# Nanobody design against large ribosomal subunit protein uL22c

The target is large ribosomal subunit protein uL22c from seed plants (Spermatophyta).

Target sequence: MVTKNSTRTEVKALAQNIHMSPFKARRVIDQIRGRSYEETLMILELMPYRAAFTILKLVYSAAANANNLGLNEAESFISKAEVNGGTVLKRLRPRARGRSYRIKRPTCHITIVLKDKSKNL

Starting nanobody, numbered sequentially along the chain: DVQLQESGGGLVQAGGSLRLSCAASGSISSFFRSGWWRQAPGKEREFVARISYDGRTSLADSVKGRFTISIDSAENTLALQMNRLKPEDTAVYYCFARDEPVYWGQGTQVTVSS

Predicted complex (target, then binder):
């Protein structure tokens, strides 16, 4: 018989091709790395930044997946949090007749790992 | 642009109950998360309770078993039922709603005497 609280101790969540600067995303990610799940939610709820909302949704989704897999989200923490740069879209944007300039539209990939510390032993 | 307005605060004796309501100019159930924070004089704002779009709730340890958070879809309000109030619960209670931006209400005073 296979039980739901078997051998899995962590859940990984990945958001790819986010239209957001890796620099802005890292500022938020650095605030949550290593923190408990509950503390992470409290921190992200107060941050008014667009990056914080994106990361809040990712963390909340990861926790929902962890619950479905038998992990205890209340005893979970952010064991890994990384931001990797993605494609930078370069576009010419006309501002006035006969004139244009390049716009950089950065993207990034965000990785979150939740680990259930209650699953040791 | 979302506006939040709290009501139901006031003065109550220790052991008593209050029900706070938060009315939203948009649909309260459409936010990713909504809930309540409180701030006592000279202290930092403190988490009280929240409810997420999928109906899951969370309460601070200090209020578990005494407070209940709910959404009344028919009245489009977020409610906080506060039972067995203690003097430590005295604070300004703020409604919040979280989507991409964070929205805050003006606050309602709750005072618990003796």
């Amino acid at each position: 018989m296979v039980t739901k609280n078997s051998t899995r101790t962590e859940v990984k969540a990945l958001a790819q091709n986010i239209h957001m600067s890796p620099f802005k995303a890292r500022r938020v990610i650095d605030q949550i790395r290593g923190r408990s799940y509950e503390e992470t939610l409290m921190i992200l709820e107060l941050m008014p930044y667009r990056a914080a909302f994106t990361i809040l949704k990712l963390v909340y989704s990861a926790a929902a997946n962890a619950n479905n897999l038998g992990l205890n989200e209340a005893e979970s923490f952010i064991s890994k949090a990384e931001v990797n740069g993605g494609t930078v879209l370069k576009r010419l944007r006309p501002r006035a007749r006969g004139r244009s300039y390049r716009i950089k539209r950065p993207t990034c990939h965000i990785t979150i790992v939740l680990k259930d510390k209650s699953k040791n032993l | 642009d979302v506006q939040l307005q709290e009501s139901g605060g006031g003065l109550v004796q220790a052991g008593g109950s209050l029900r706070l309501s938060c009315a939203a100019s948009g649909s309260i159930s459409s936010f990713f998360r909504s809930g309540w924070w409180r701030q006592a004089p000279g202290k930092e704002r403190e988490f009280v309770a929240r409810i997420s779009y999928d109906g899951r709730t969370s309460l601070a340890d200090s209020v578990k078993g005494r407070f209940t958070i709910s959404i009344d879809s028919a009245e489009n309000t977020l409610a906080l039922q506060m039972n067995r109030l203690k003097p430590e619960d005295t604070a300004v209670y703020y409604c919040f709603a979280r989507d991409e931006p964070v929205y805050w209400g003006q606050g309602t005073q709750v005072t618990v005497s003796s």

All structures and outcomes here come from computer prediction, and none has been measured in an experiment.

## Round 1: Arg33His/Arg50Asn/Arg98Leu

The binder's Arg33 (CDR1) and Arg50 (CDR2) form salt bridges with target Glu45 and lie against Leu41, with Arg50 also reaching Glu38. Binder Arg98 (CDR3) hydrogen-bonds to the target backbone at Leu44 and Met47.

Computed binding goes down sharply against the reference, the best design so far, which here is the starting nanobody. No reliable pose emerges. Removing so much positive charge beside an acidic patch is a plausible cause.

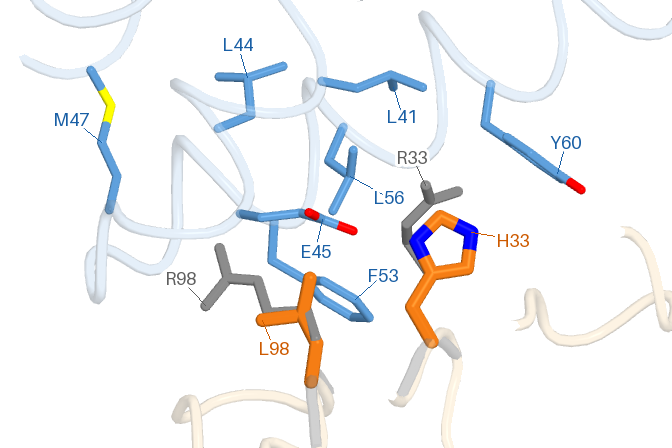
Arg98Leu and Arg33His laid onto the reference pose near target Leu44, Glu45 and Met47, with old side chains gray, new ones orange and target residues blue. Throughout, dashed lines are the polar contacts of just the one model drawn; some don't hold up in repeat predictions, and the text doesn't count them.

## Round 2: Arg56Ala/Asp99Phe

Binder Arg56 (CDR2) forms a salt bridge with Glu73 in a target loop, while Asp99 (CDR3) grazes target Phe53.

Predicted binding is reduced. Ala56 only brushes target Tyr60, Phe99 adds no real packing, and binder Arg98 loses its hydrogen bond to Leu44. The missing salt bridge may account for part of the loss.

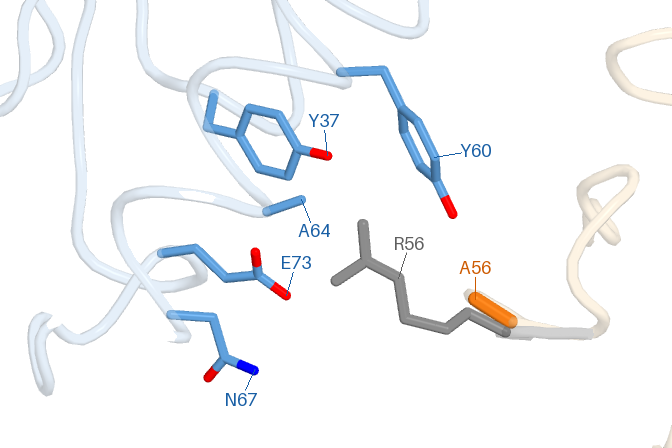
Arg56Ala with target Tyr60 and Glu73.

## Round 3: Phe32Tyr

Binder Phe32 (CDR1) rests on a target helix, against Phe53, Leu56, Lys57 and Tyr60.

This edit is predicted to improve binding, and the variant becomes the reference. Tyr32 keeps the aromatic ring and the same packing, except against Tyr60. The contacts do not explain the gain.

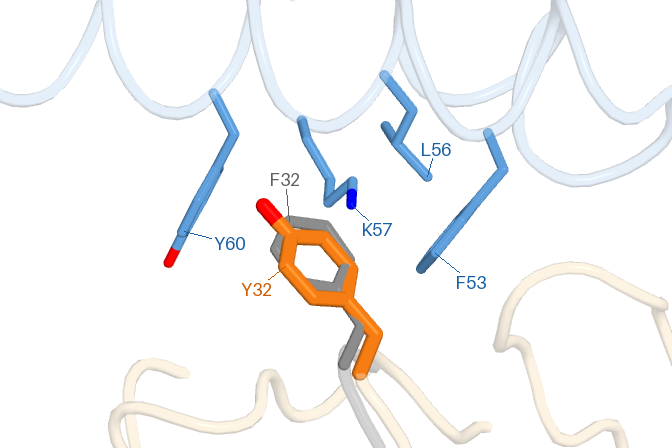
Phe32Tyr with target Phe53, Leu56, Lys57 and Tyr60.

## Round 4: Arg56Tyr/Arg98Thr

Binder Arg56 pairs with target Glu73, and Arg98 bonds to the backbone of target Leu44 and Met47 while leaning on Phe53.

The variant is a much poorer predicted binder and cannot be placed with confidence. Tyrosine cannot form the salt bridge and threonine has far less reach than arginine, so either edit could contribute.

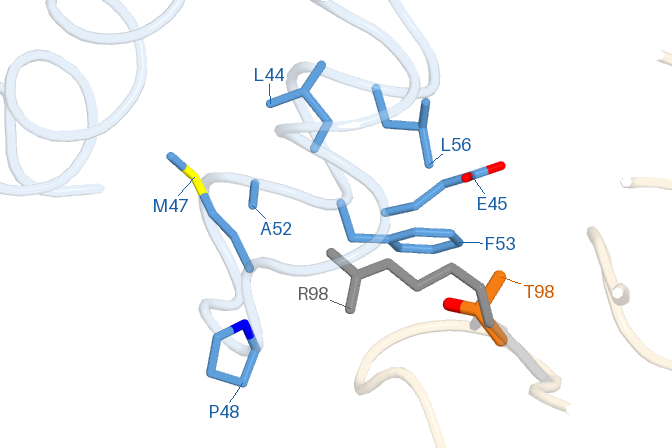
Arg98Thr laid onto the reference pose near target Leu44, Met47 and Phe53.

## Round 5: Ser52Ile/Glu100Ser

Binder Ser52 (CDR2) sits against target Tyr60, and Glu100 (CDR3) lies against target Arg50 and Phe53.

Predicted binding is greatly reduced, with no dependable pose. Serine at 100 removes a negative charge beside the target's arginine, and branched isoleucine may fit awkwardly at 52, but the effects cannot be separated.

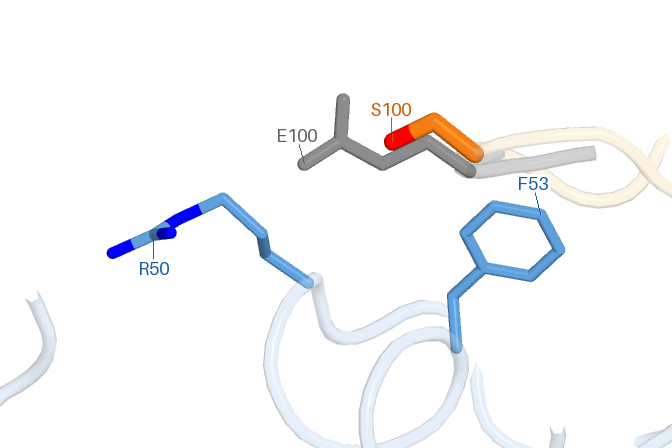
Glu100Ser laid onto the reference pose beside target Arg50 and Phe53.

## Round 6: Arg56Tyr/Arg98Lys/Asp99Glu

Binder Arg56 contacts target Glu73, Arg98 bonds to the backbone of target Leu44 and Met47, and Asp99 skims Phe53.

Computed binding goes down steeply, and the pose is uncertain. The edits at 98 and 99 preserve charge, although lysine lacks arginine's spread of hydrogen-bond donors. Arg56Tyr is shared with round 4, making loss of the Glu73 pairing a suspect.

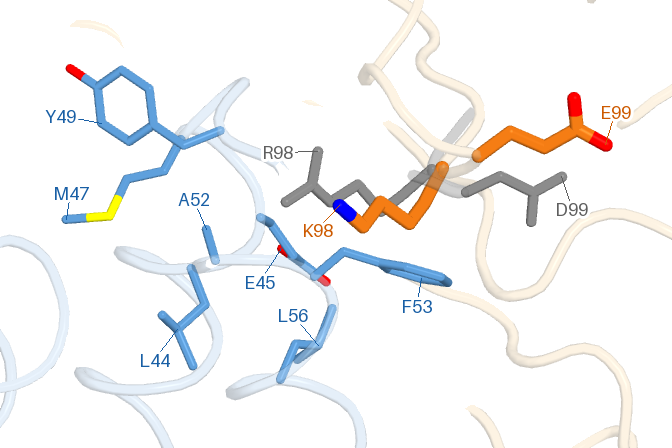
Arg98Lys and Asp99Glu laid onto the reference pose near target Leu44, Met47 and Phe53.

## Round 7: Tyr32Glu/Ser58Trp

Binder Tyr32 covers target Phe53, Leu56 and Lys57, while Ser58 (CDR2) makes a glancing contact with target Glu38.

The pair is predicted to impair binding severely and yields no trustworthy pose. Glutamate probably suits the largely hydrophobic patch poorly, and tryptophan may crowd the space near Glu38.

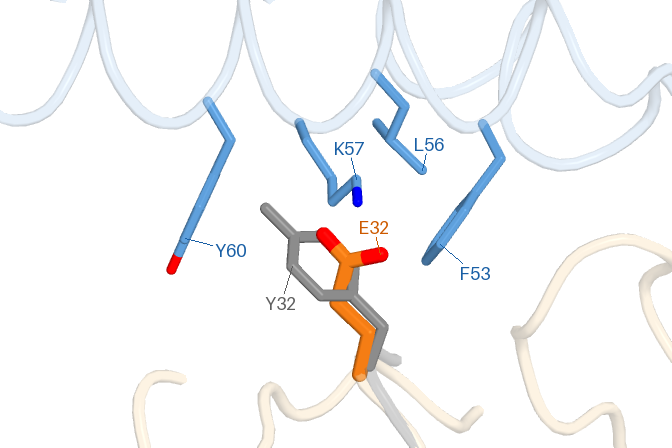
Tyr32Glu laid onto the reference pose beside target Phe53, Leu56 and Lys57.

## Round 8: Tyr53Glu/Arg56Ile

In CDR2, binder Tyr53 lies against target Tyr60 and Arg56 pairs with target Glu73.

Predicted binding is strongly reduced. Glu53 makes no lasting contact, Ile56 just grazes Tyr60, and binder Ser52 loses its packing there too. Without its ring and its salt bridge, the loop appears to loosen its hold.

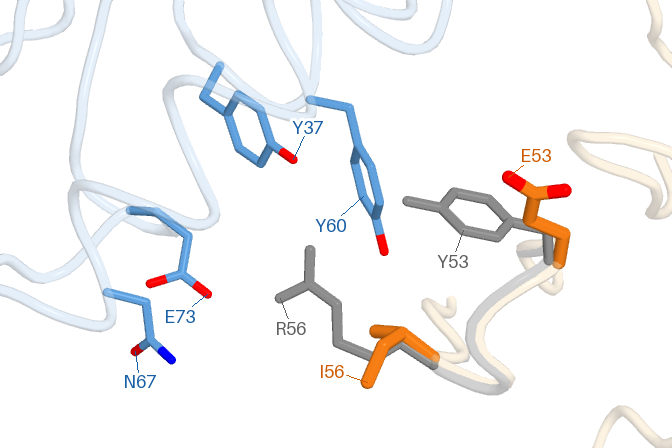
Arg56Ile and Tyr53Glu with target Tyr60 and Glu73.

## Round 9: Ser52Phe/Arg56Lys/Asp99Asn

Binder Ser52 touches target Tyr60, Arg56 forms the salt bridge with target Glu73, and Asp99 brushes target Phe53.

Computed binding goes up, and all three edits pass into the reference. Phe52 spans target Leu41 and Tyr60, Lys56 keeps the salt bridge, and Asn99 still only brushes Phe53. Binder Tyr32 now reaches Tyr60, and Arg33 gains a hydrogen bond to the Leu41 backbone and packing against Glu45. Filling the hydrophobic space at 52 is a likely contributor, though no edit is isolated.

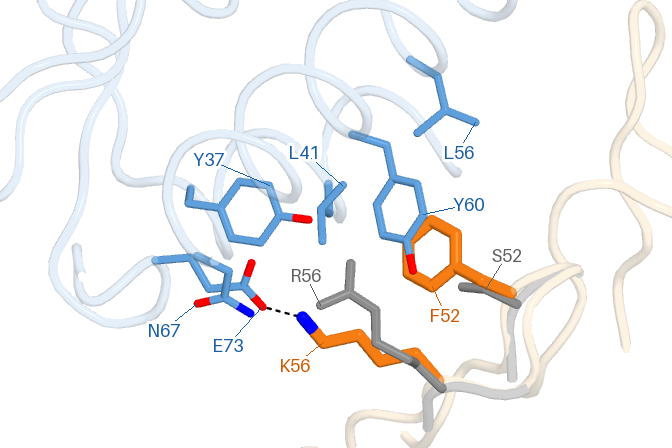
Arg56Lys and Ser52Phe with target Leu41, Tyr60 and Glu73.

## Round 10: Lys56Arg/Asn99Gly

Binder Lys56 pairs with target Glu73, and Asn99 lightly touches target Phe53.

This is a far poorer predicted binder, without a credible pose. Since earlier references accommodate Arg56, suspicion leans toward glycine, which could make CDR3 too flexible. Arginine might also fit less well now that Phe52 is present.

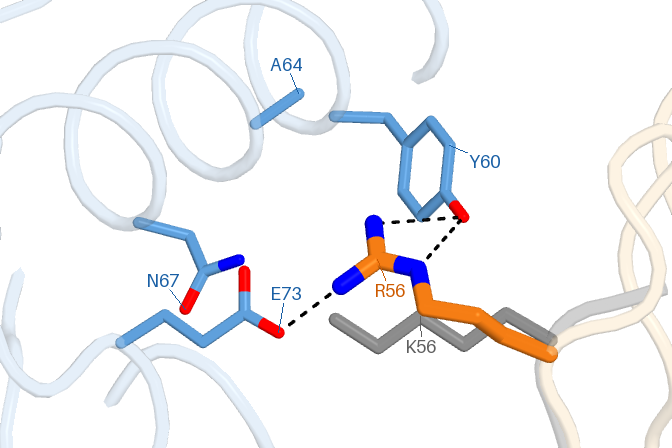
Lys56Arg with target Tyr60 and Glu73.

## Round 11: Tyr32Phe/Arg33Val

Binder Tyr32 rests on target Phe53, Leu56, Lys57 and Tyr60. Arg33 forms a salt bridge with target Glu45, bonds to the Leu41 backbone and lies against Leu56.

Predicted binding is improved, and the reference takes on both edits. Phe32 keeps the same partners, while Val33 merely skims Glu45 and Leu56. Binder Arg98 gains packing on Leu56 and Asn99 on Phe53, although framework Trp37 loses packing on Glu45. Arg33's polar contacts are evidently dispensable here, and a smaller residue may let CDR3 settle closer.

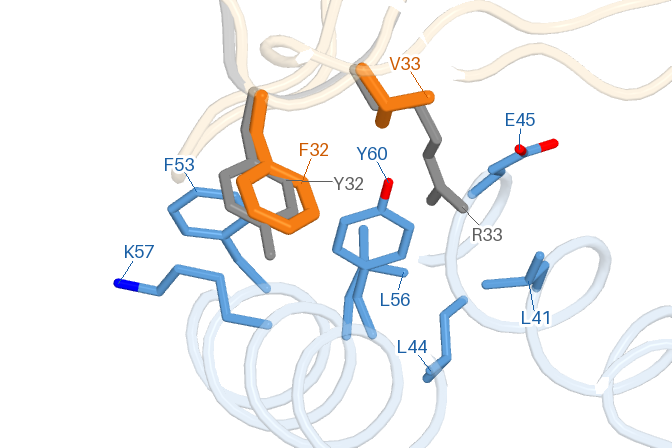
Tyr32Phe and Arg33Val with target Leu41, Glu45, Phe53, Leu56 and Tyr60.

## Round 12: Arg50Tyr/Lys56Asp

Binder Arg50 forms salt bridges with target Glu38 and Glu45, and Lys56 with target Glu73.

Computed binding goes down by a wide margin. The nanobody adopts a different pose, with Tyr50 against target Tyr60 and Ala64, and Asp56 paired with target Lys57. CDR2 no longer complements the target's glutamates, which probably drives the shift.

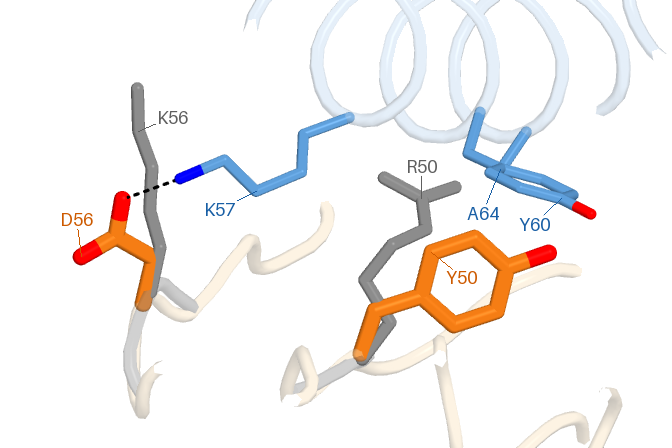
Arg50Tyr and Lys56Asp with target Lys57, Tyr60 and Ala64, the reference binder laid onto the variant's pose.

## Round 13: Ser29Ala/Ser58Gly/Pro101Ser

Binder Ser29 (CDR1) and Pro101 (CDR3) have no consistent contact with the target, and Ser58 only grazes target Glu38.

Predicted binding is essentially unchanged, so the reference stands. None of the new residues engages the target, and binder Trp37 loses a hydrogen bond to Glu45. These peripheral positions seem to tolerate small side chains.

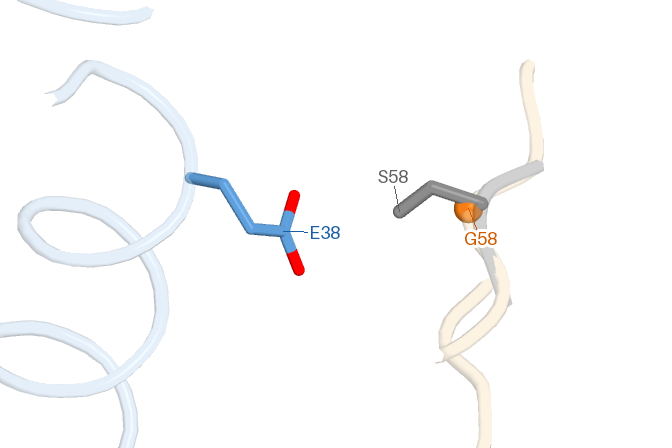
Ser58Gly with target Glu38.

## Round 14: Phe52Met/Asp54Thr/Arg98Asn

Binder Phe52 spans target Leu41 and Tyr60, and Asp54 (CDR2) hydrogen-bonds to Tyr60. Arg98 bonds to the backbone of target Leu44, Met47 and Tyr49 and lies against Phe53 and Leu56.

These edits are predicted to impair binding heavily. Thr54 preserves the hydrogen bond, but Met52 misses Leu41 and Asn98 keeps only Phe53. Binder Glu100 loses its salt bridge with target Arg50, and Asn99 and Val102 lose their packing. The combined loosening of CDR2 and CDR3 is the likely cause.

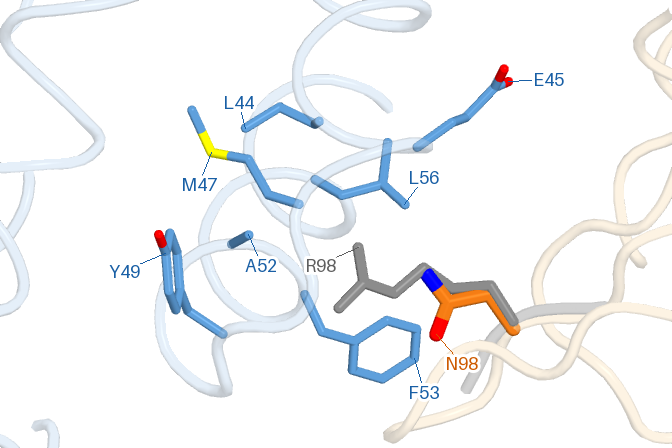
Arg98Asn with target Leu44, Met47, Tyr49, Phe53 and Leu56.

## Round 15: Phe52Leu/Tyr53Ser

Binder Phe52 and Tyr53 both lie against target Tyr60, with Phe52 extending to Leu41.

Computed binding goes down. Leu52 touches Tyr60 alone, and Ser53 has no steady partner. The smaller side chains probably leave this hydrophobic surface less well covered.

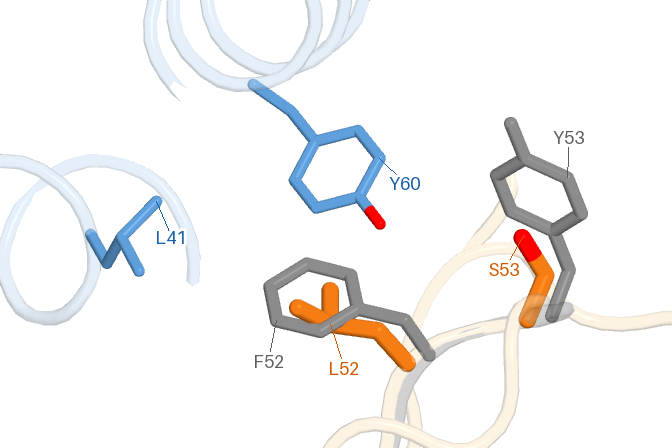
Phe52Leu and Tyr53Ser with target Leu41 and Tyr60.

## Round 16: Phe32Leu/Arg50Lys/Arg98Lys

Binder Phe32 covers the target helix from Phe53 to Tyr60, Arg50 pairs with target Glu38 and Glu45, and Arg98 bonds to the target backbone around Met47.

Although each edit is conservative, predicted binding is drastically reduced and no convincing pose is found. Charge alone seems insufficient. One possibility is that lysine at 50 cannot engage both glutamates as arginine's broad guanidinium group does.

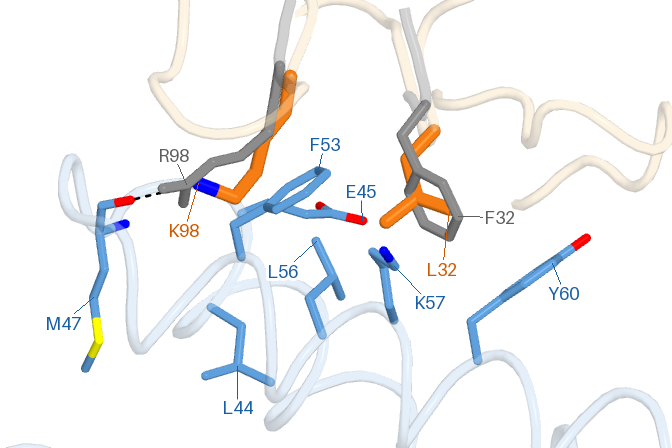
Arg98Lys and Phe32Leu with target Leu44, Met47, Phe53 and Tyr60.

## Round 17: Arg50Gln/Val102Phe

Binder Arg50 pairs with target Glu38 and Glu45 and lies along Leu41. Val102 (CDR3) sits against target Pro48.

The result is a much poorer predicted binder. Gln50 makes only faint contact with Leu41, Met42 and Glu45, while Phe102 rests on Glu45 and Leu46. Binder Trp37 loses its hydrogen bond to Glu45, and Arg98 its packing on Leu56. The lost salt bridges are a likely cause, in line with the other variants at 50.

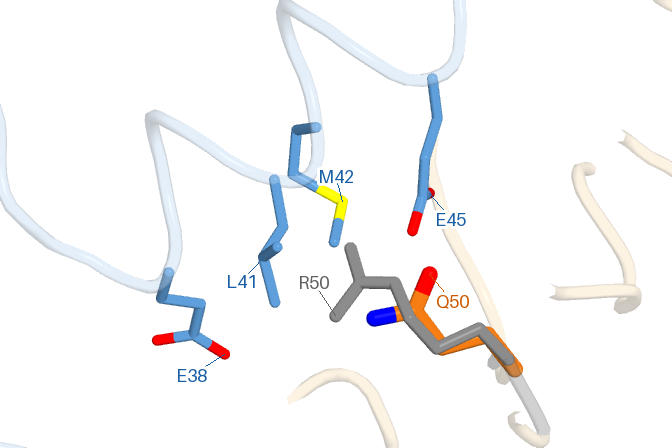
Arg50Gln with target Glu38, Leu41, Met42 and Glu45.

## Round 18: Phe32Leu/Phe52Leu

Binder Phe32 and Phe52 flank target Tyr60, the former also covering Phe53, Leu56 and Lys57, the latter Leu41.

Computed binding goes down markedly. Leu32 keeps its partners and binder Val33 gains Tyr60, but Leu52 misses Leu41. Binder Tyr53 loses its packing on Tyr60, Asp54 its hydrogen bond to Tyr60, and Trp37 its bond to Glu45. Together with round 15, this suggests that the ring at 52 helps seat CDR2.

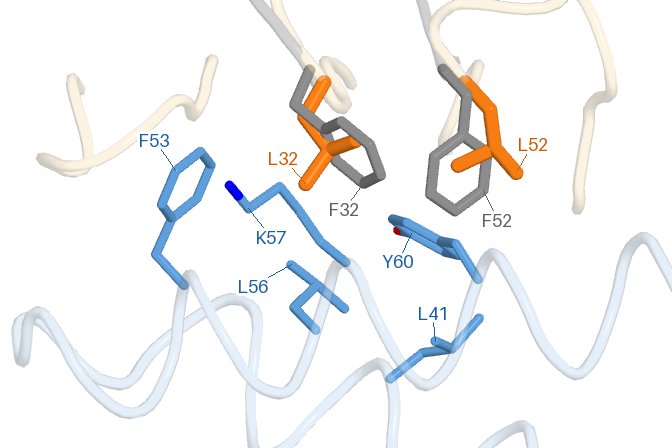
Phe32Leu and Phe52Leu with target Leu41, Phe53, Leu56 and Tyr60.

## Round 19: Phe32Leu/Arg98Glu

Binder Phe32 lies on target Phe53, Leu56, Lys57 and Tyr60. Arg98 bonds to the backbone of target Leu44, Met47 and Tyr49 and touches Phe53 and Leu56.

Predicted binding is about the same, and the reference is kept. Leu32 gives up Tyr60, and Glu98 retains only Leu56. Binder Asn99 and Val102 lose their packing, while Pro101 gains target Pro48 and Tyr49, so a rearranged CDR3 may compensate. Earlier losses involving 32 or 98 therefore cannot simply be blamed on losing Phe32 or Arg98.

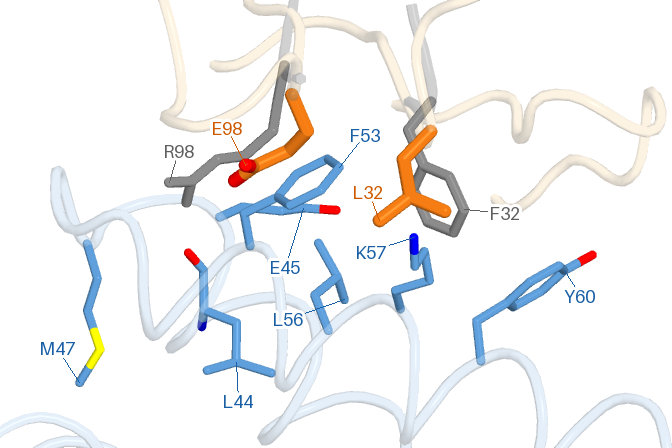
Arg98Glu and Phe32Leu with target Leu44, Met47, Phe53 and Leu56.

## The best design

The round 11 variant is the best overall, a far better predicted binder than the start, with a confidently modelled interface. It carries Arg33Val/Ser52Phe/Arg56Lys/Asp99Asn, with position 32 back at phenylalanine.

Final sequence: DVQLQESGGGLVQAGGSLRLSCAASGSISSFFVSGWWRQAPGKEREFVARIFYDGKTSLADSVKGRFTISIDSAENTLALQMNRLKPEDTAVYYCFARNEPVYWGQGTQVTVSS

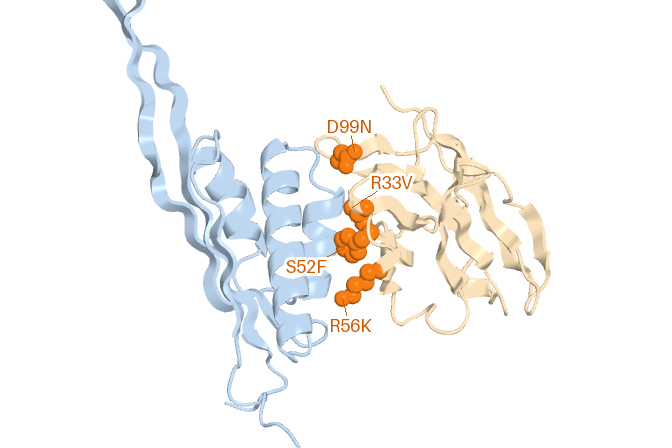
The final complex, with the target pale blue, the binder pale orange and side chains that differ from the start as orange spheres.

## What the target wants

The predictions favor positive binder residues facing the target's glutamates: arginine at 50 for Glu38 and Glu45, and lysine or arginine at 56 for Glu73. Binder Glu100 complements the target's Arg50 in turn.

They also favor hydrophobic cover around target Tyr60. Binder Phe52 spans Leu41 and Tyr60, supported by Tyr53 and a hydrogen bond from position 54. Position 32 suits phenylalanine or tyrosine, with leucine tolerated in one combination, and a small valine serves at 33. Framework Trp37, Phe47, Trp104 and nearby Phe96 cover target Met42, Glu45 and Leu46, but are never varied.

Binder Arg98 ties CDR3 to the target backbone, though it is not indispensable, and positions 29, 58 and 101 accept small residues. The predictions argue against replacing binder Arg50, removing the charge at 56, or trading the rings at 52 and 53 for smaller side chains. Most of this evidence comes from combined edits, so each preference is an inference.